A minibinder against a phage tail tube protein

The surface this binder covers belongs to a phage tail tube protein from Chitinibacteraceae, possibly just one domain of it. It consists mostly of strands and loops, with a little helix, and mixes nonpolar, polar and charged side chains. Every structure and outcome below is a computed view of the interface, and none comes from the bench.

The target sequence: MAAERLAGTCFIKVNGQLLSIKGGLEAPLSDTKREPLLDSSGVAGFKETPVAPYVKVTALFKKDFPMDTVTNATDMSIQAEFANGKIYTLGDGWLANEAPAKGEEGEIELEFNGMRGNWQ

The 91-residue starting binder: SFAYLFNKYFPVKNEEDVKFFDRVIEIIEKIAKAKESEIEKLLKELEKLVKKKGMKFRVKRGKNIIIVYLDGMSFAAILREGGKHRIVYVQ

A model of the two together, with the target as the first chain:
């Protein structure tokens, strides 16, 4: 394991490039949100609404950080591998937050959305 | 209203907020269905609405996608390809 994989066995790739991460890797269990529907007699069912798949992570802001791709691409391929070996893949991704670089702390918080997301 | 389904990034606090997000969504639906020649006019209309609310507005365009940012956070992505469209909203 290379030194830049500081979150133990978790890692993330953006367009095949491994990012150095601090931690905070997160991905959704589902691509929809369910809310109960109620009527005068109780729960009548549920409502599903589509939500954008996402990947959140805190990355180290190193000199080799792929700034242009991360901030400007609208079609990123993002692969997130969690410590338990599960892999979440985000297709046609873009940076959702306009997070500034945290120069004094050497890290940058990233939230990606994409058109497709799935667990392998 | 679809706006009531968004999380902390796009809070809806009152009826004025509901009307605002409903109008934003209406324009986004127009952009999704519009001819290419009409998109810039609709984006300008959306920008005016968003800035009047006091929010920052940005757009990123790829080959077949338009991504709308409100206050620095992605709100919606509009996929337009081959006469078809799809809109995805951020939670």

Each mutant is made from the best design so far, called the reference, and is compared with it. Edits are always in the binder. The first reference is the starting design, which the prediction cannot place on the target with confidence.

With V90S, the binder is predicted to grip the target far better. It now takes up a defined position, and the new serine, in a loop at the binder's C-terminal end, hydrogen-bonds to the target's N113. A small hydroxyl plausibly suits that amide better than valine's methyl groups, though one bond may not explain so large a change. V90S is carried forward.

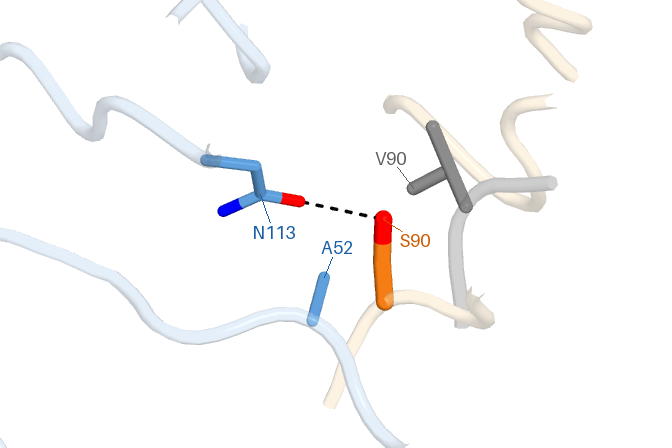
V90S beside target A52 and N113, with the old side chain gray, the new one orange and target residues blue, as in all the close-ups. Dashes in these pictures mark polar contacts in a single prediction; the text goes by what most predictions agree on, which may be fewer bonds.

Next comes R86I, which greatly diminishes predicted binding. In the reference, R86 on the binder's fourth strand lies against the target's M115 and hydrogen-bonds to its backbone. Isoleucine is shorter and has no side-chain donor, which may be why this mutant cannot be reliably placed. R86 stays.

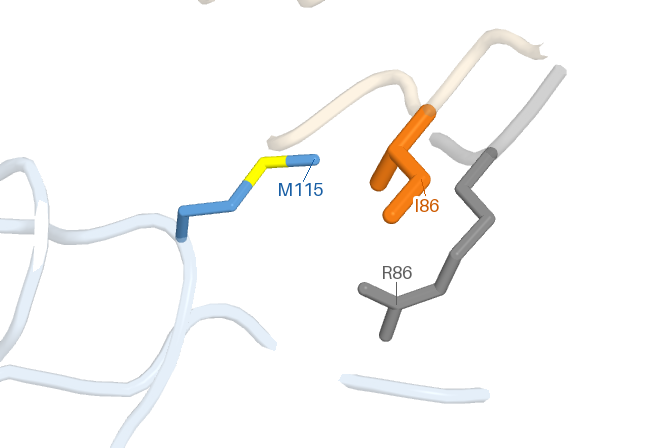
R86I beside target M115.

The predicted binding call for F2I is no change. Neither phenylalanine nor isoleucine makes a consistent target contact from this loop position near the binder's N-terminus. Elsewhere, binder Y89 loses its packing against target T49 at no evident cost. The reference is unchanged.

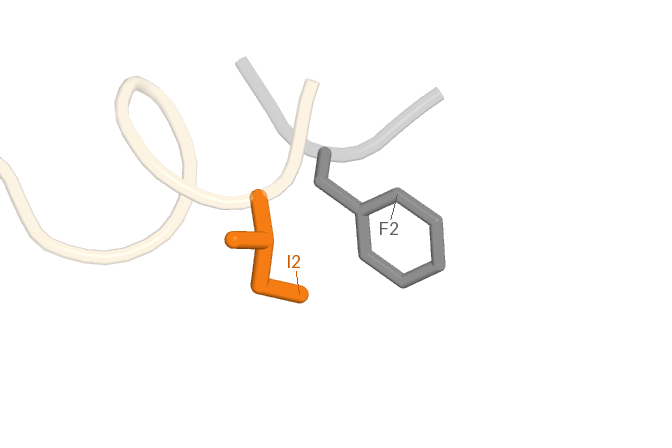
F2I, with the old binder overlaid on the new pose and no target residue near enough to draw.

If the binder is edited by S74I, it is expected to bind much less strongly. Binder S74, on the third strand, hydrogen-bonds to target W94, rests against target A96 and pairs with it backbone to backbone. With isoleucine, no dependable arrangement emerges. Either the hydroxyl is needed or a branched side chain is too large where the backbones meet, and this mutant alone cannot say which. Serine is kept.

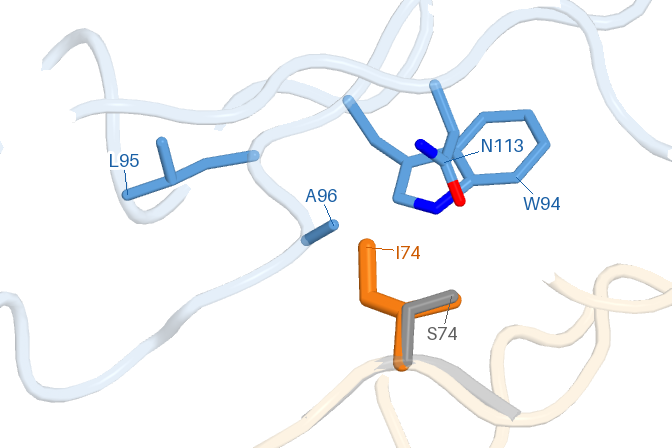
S74I overlaid on the earlier design's pose, with target W94, L95, A96 and N113.

With L79W, the modelled grip on the target is better. Leucine at this third-strand position touches only the target's M115, while tryptophan keeps that contact and also reaches the target's D92. The broad ring probably helps by covering more surface around the methionine. The reference becomes V90S/L79W.

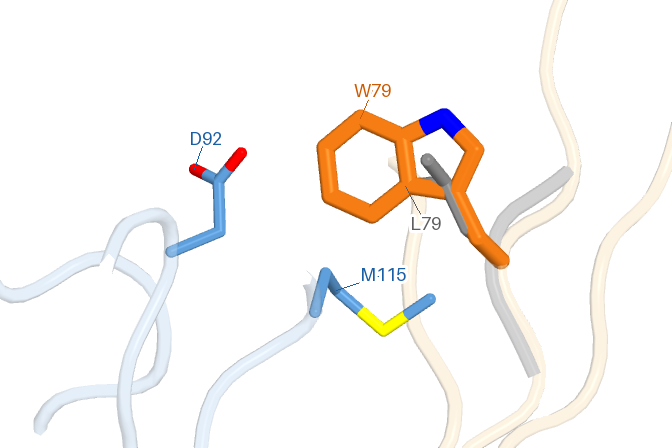
L79W beside target D92 and M115.

The pair I67H/Y69K sharply reduces predicted binding. Both edits fall on the binder's second strand, where I67 sits against target T74 and W94, and Y69 covers target A96 while hydrogen-bonding to the backbone of target L95. The mutant has no well-defined position on the target. Polar and charged replacements seem ill suited to this largely nonpolar patch, but the blame cannot be divided, and neither edit is kept.

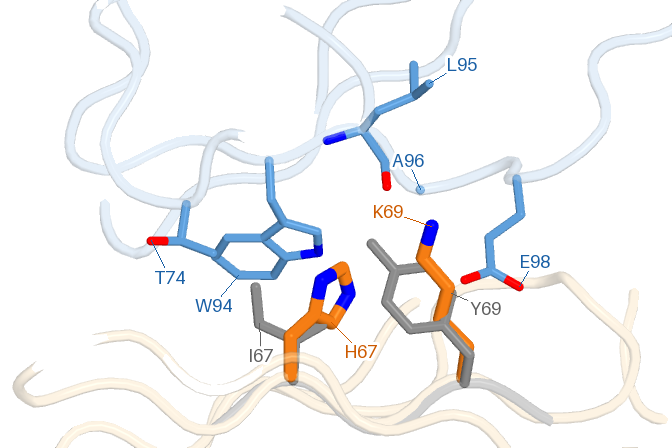
I67H/Y69K overlaid on the earlier design's pose, with target T74, W94, L95, A96 and E98.

For F2A, the computed call is no change. Alanine, like the phenylalanine it replaces, forms no lasting contact with the target, so the ring appears dispensable in this reference. New contacts elsewhere, from binder R58 to target E98 and binder Q91 to target Y54, bring no net gain. F2 remains.

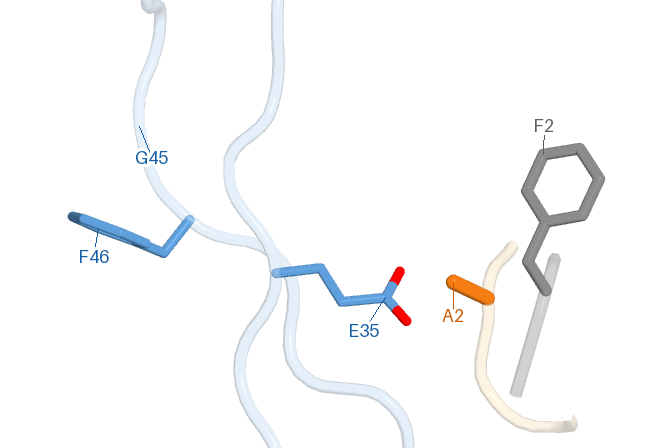
F2A with target E35, G45 and F46.

Edited by K60D/G62E, the binder is expected to bind far less strongly. K60, on its first strand, donates a hydrogen bond to the backbone of target T71, whereas aspartate only grazes target T74. In the adjoining binder loop, E62 turns glycine's faint contact with T74 into packing and a hydrogen bond. Yet the binder moves, its W79 leaves target D92, and its Y89 loses backbone pairing with target P50. A local gain can evidently accompany a worse interface overall. Both edits are dropped.

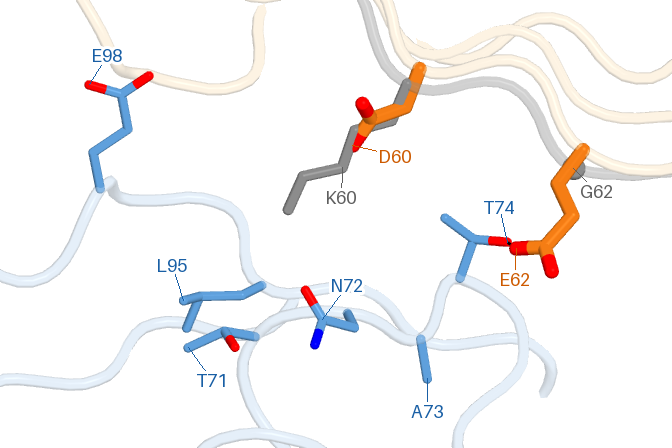
K60D/G62E with target T71, N72, T74 and E98.

With Y9D, the predicted grip is about the same. Tyrosine in this binder loop hydrogen-bonds to the target's E111, and aspartate replaces that bond with a negative charge near the glutamate. That looks unfavorable, and the contacts do not explain why it is tolerated. The reference keeps Y9.

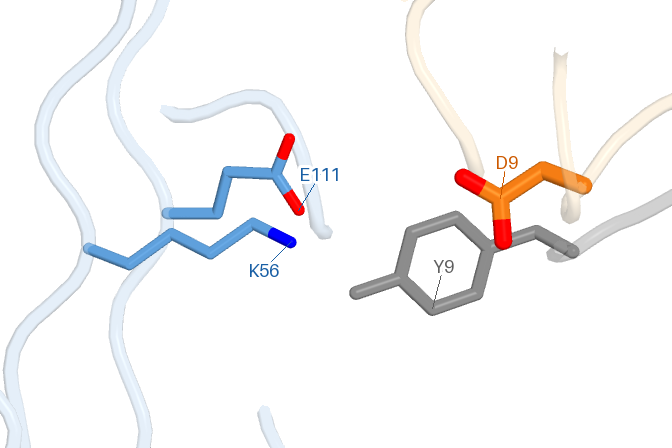
Y9D beside target K56 and E111.

The edit R58E greatly weakens modelled binding. Arginine on the binder's first strand only brushes the target's E98, but glutamate sets one acid beside another. With so little contact to lose, repulsion is the likelier cause. A new contact between binder Q91 and target Y54 does not make up for it, and R58 stays.

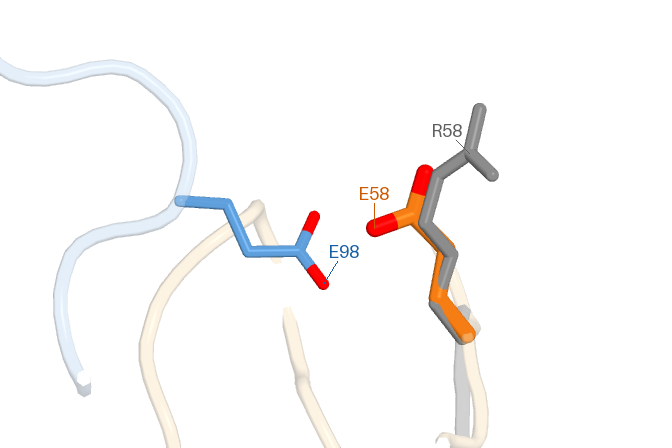
R58E beside target E98.

The predicted call for A77Y/V88Y is a large loss. In the reference, A77 on the binder's third strand and V88 on its fourth both meet the target's W94, and V88 also touches target A52 and M115. With tyrosines at both sites, the prediction no longer settles on a placement. Crowding around W94 is a reasonable inference, though either ring could be responsible. Neither is adopted.

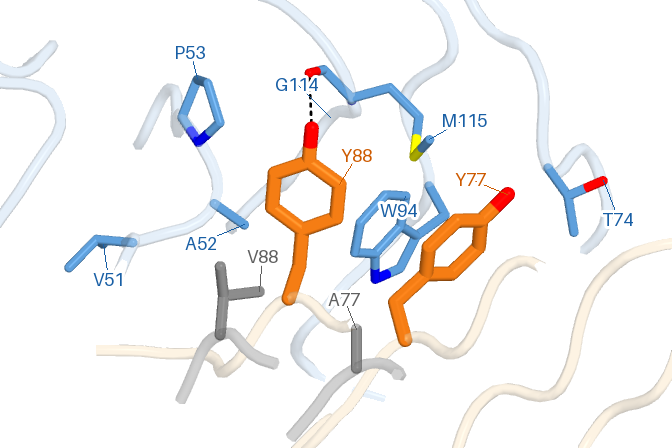
A77Y/V88Y with target A52, P53, W94 and M115.

If the binder is edited by V88L/Q91R, it is predicted to bind more strongly. Leucine on the fourth strand keeps valine's contacts with target A52 and M115 and trades target W94 for P50. At the binder's C-terminus, glutamine rests on target V51, while arginine lies against target Y54 and forms a salt bridge with target E111, despite the nearby positive charge of target K56. Binder S90 loses its hydrogen bond to target N113, so that bond is not essential here. Either edit could supply the gain, and both go forward, making the reference L79W/V88L/V90S/Q91R.

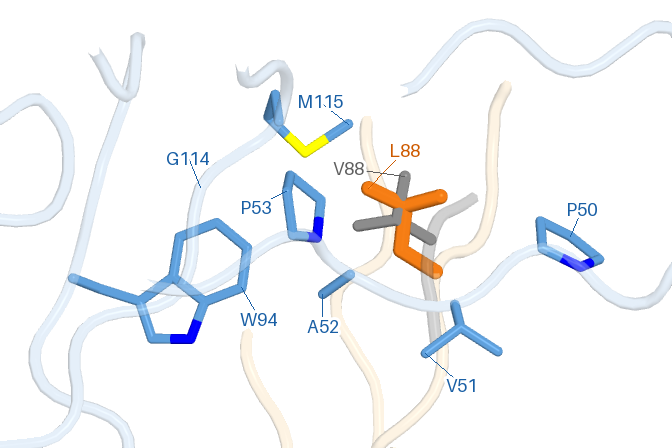
The V88L edit with target P50, A52, W94 and M115.

With I65S/G72N, the computed grip is worse. I65, on the binder's second strand, spans target T74, W94 and M115, while serine keeps only a glancing contact with T74. At binder loop position 72, asparagine preserves glycine's backbone hydrogen bond with target E98. The contacts point to lost nonpolar coverage at position 65, although the edits are not tested apart. The reference stands.

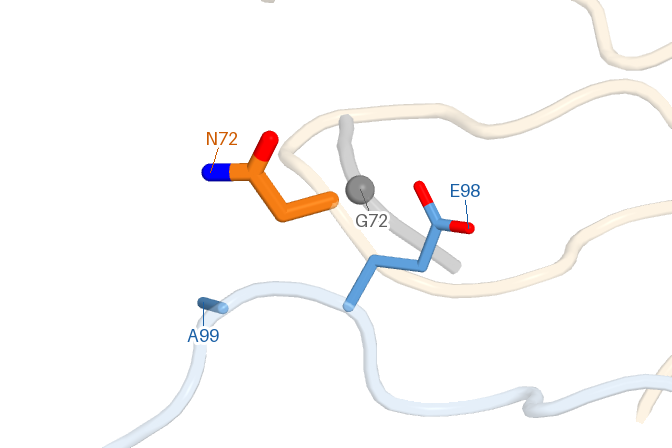
The G72N edit with target E98 and A99.

R58W leaves predicted binding essentially unaffected. In the current reference, first-strand R58 forms a salt bridge with the target's E98. Tryptophan finds no stable partner, and binder Y69 also loses touch with E98. Read alongside R58E, this suggests that avoiding a negative charge here matters more than supplying a positive one. Arginine is retained.

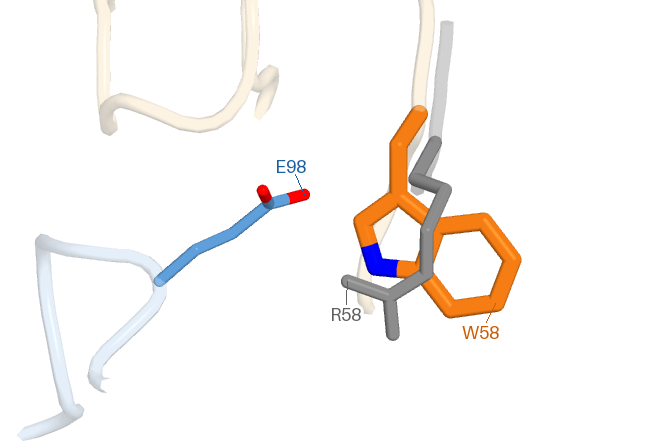
R58W beside target E98.

For L88S, the modelled call is a large loss. Leucine on the binder's fourth strand contacts target P50, A52 and M115, but serine reaches only A52, and neighboring binder Y89 loses its backbone bond to P50. This single edit suggests that nonpolar bulk at position 88 both fills the patch and steadies the backbone pairing next to it. L88 stays.

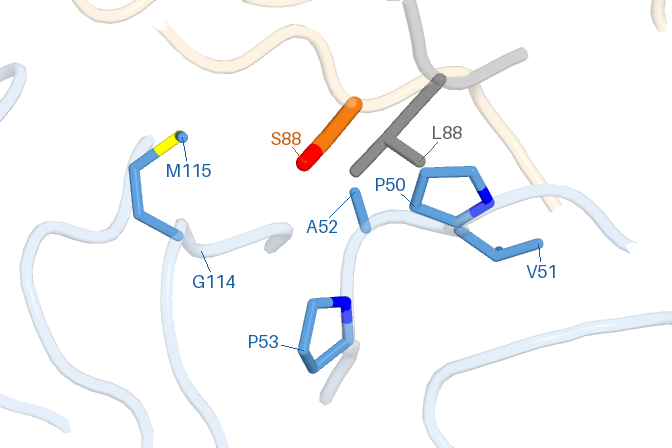
L88S with target P50, A52 and M115.

With the edit S74A, the binder is expected to bind about as strongly as before. Alanine on the third strand gives up the hydrogen bond to target W94 but keeps both the packing and the backbone bond with target A96. Binder R91 also gains a salt bridge with target E26. The hydroxyl therefore seems optional, making size or branching the better explanation for S74I. The reference keeps serine.

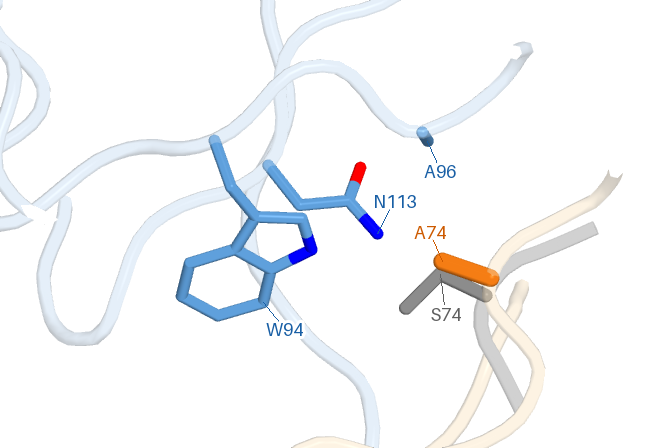
S74A with target W94, A96 and N113.

With Y89M, the predicted grip is about the same. Methionine on the fourth strand lies against target T49 as tyrosine does, and the backbone bonds to target P50 and A52 persist. Binder F2, which touches T49 in this reference, loses that contact. Position 89 appears to work largely through its backbone, with no need for a ring. Y89 remains.

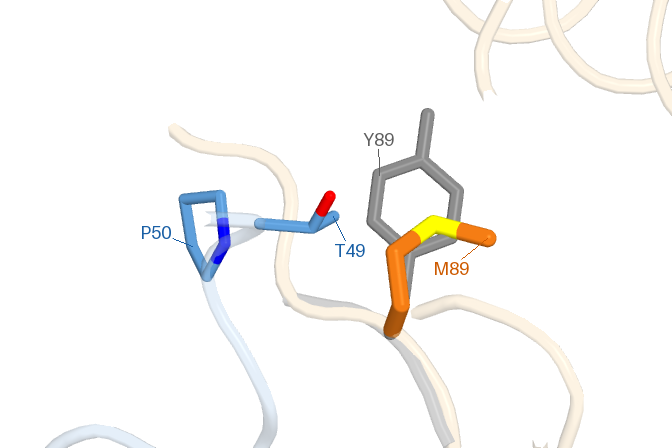
Y89M, with the old binder overlaid on the new pose, beside target T49 and P50.

The combination M73N/L88F greatly diminishes computed binding. Third-strand M73 rests on target A96 and N97, while asparagine only skims them and target E98. On the fourth strand, phenylalanine keeps target A52 and M115 but loses P50. The binder is displaced, and its F2, Y9 and S74 lose their respective contacts with target T49, E111 and W94. Poor ring fit at 88 would be consistent with the mutant carrying V88Y, but neither aromatic edit is tested alone. Both edits are discarded.

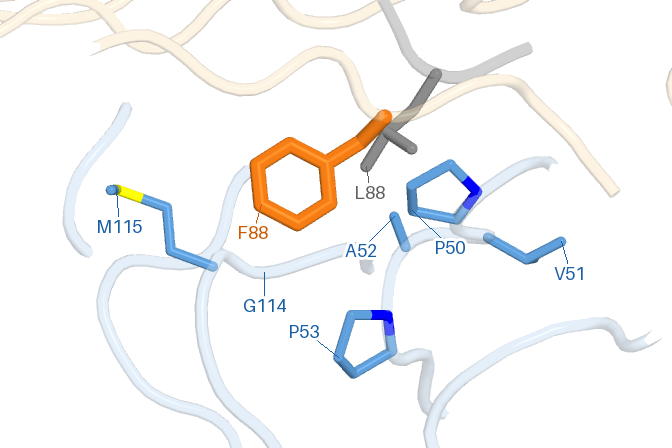
The L88F edit with target P50, A52 and M115.

The predicted call for R58H/K60I is a large loss. On the binder's first strand, histidine gives up the salt bridge to target E98, and isoleucine still touches target T74 but cannot make lysine's hydrogen bond to the backbone of target T71. The binder changes position, separating its F2, Y69 and M73 from target T49, E98 and A96 respectively. Since R58W loses the same salt bridge harmlessly, K60I is the stronger suspect, though it is not isolated. Neither edit is kept.

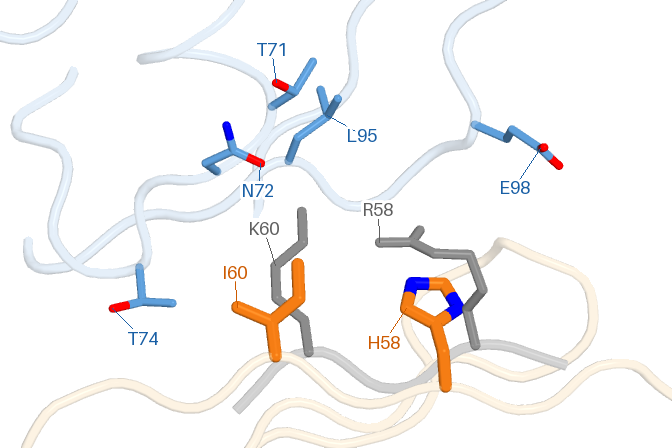
R58H/K60I with target T71, N72, T74 and E98.

The best design overall is L79W/V88L/V90S/Q91R, which has a confidently modelled interface and is predicted to bind far better than the start.

Its sequence: SFAYLFNKYFPVKNEEDVKFFDRVIEIIEKIAKAKESEIEKLLKELEKLVKKKGMKFRVKRGKNIIIVYLDGMSFAAIWREGGKHRILYSR

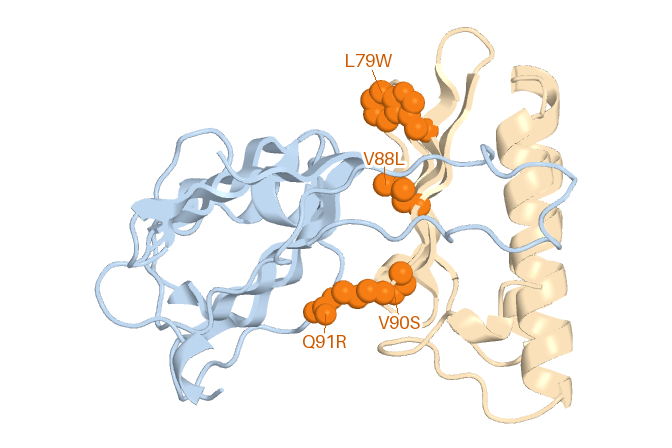
The whole final complex, with the target pale blue, the binder pale orange and side chains that differ from the start as orange spheres.

On this target, the predictions favor a binder that pairs its backbone with target P50, A52, A96 and E98 and covers the nonpolar surface around target W94 and M115. Binder positions 89, 74 and 72 supply the pairing. Position 74 does well with a small side chain, serine or alanine, while 89 accepts tyrosine or methionine. The coverage comes from tryptophan at 79 and a medium aliphatic residue at 88, leucine in the best design. I65, I67, Y69, M73 and A77 add to it, though the evidence for keeping them comes only from paired edits.

Among polar binder residues, the predictions favor R86 and, less certainly, K60, both long donors that reach the target's backbone. They prefer serine to valine at 90, and support arginine at 91, near target Y54 and E111, in company with L88. Binder positions 2 and 9 tolerate the replacements tried. The changes to avoid are an acid at 58 facing target E98, branched bulk at 74, isoleucine at 86 and a small polar residue at 88, with aromatic rings at 88 also suspect.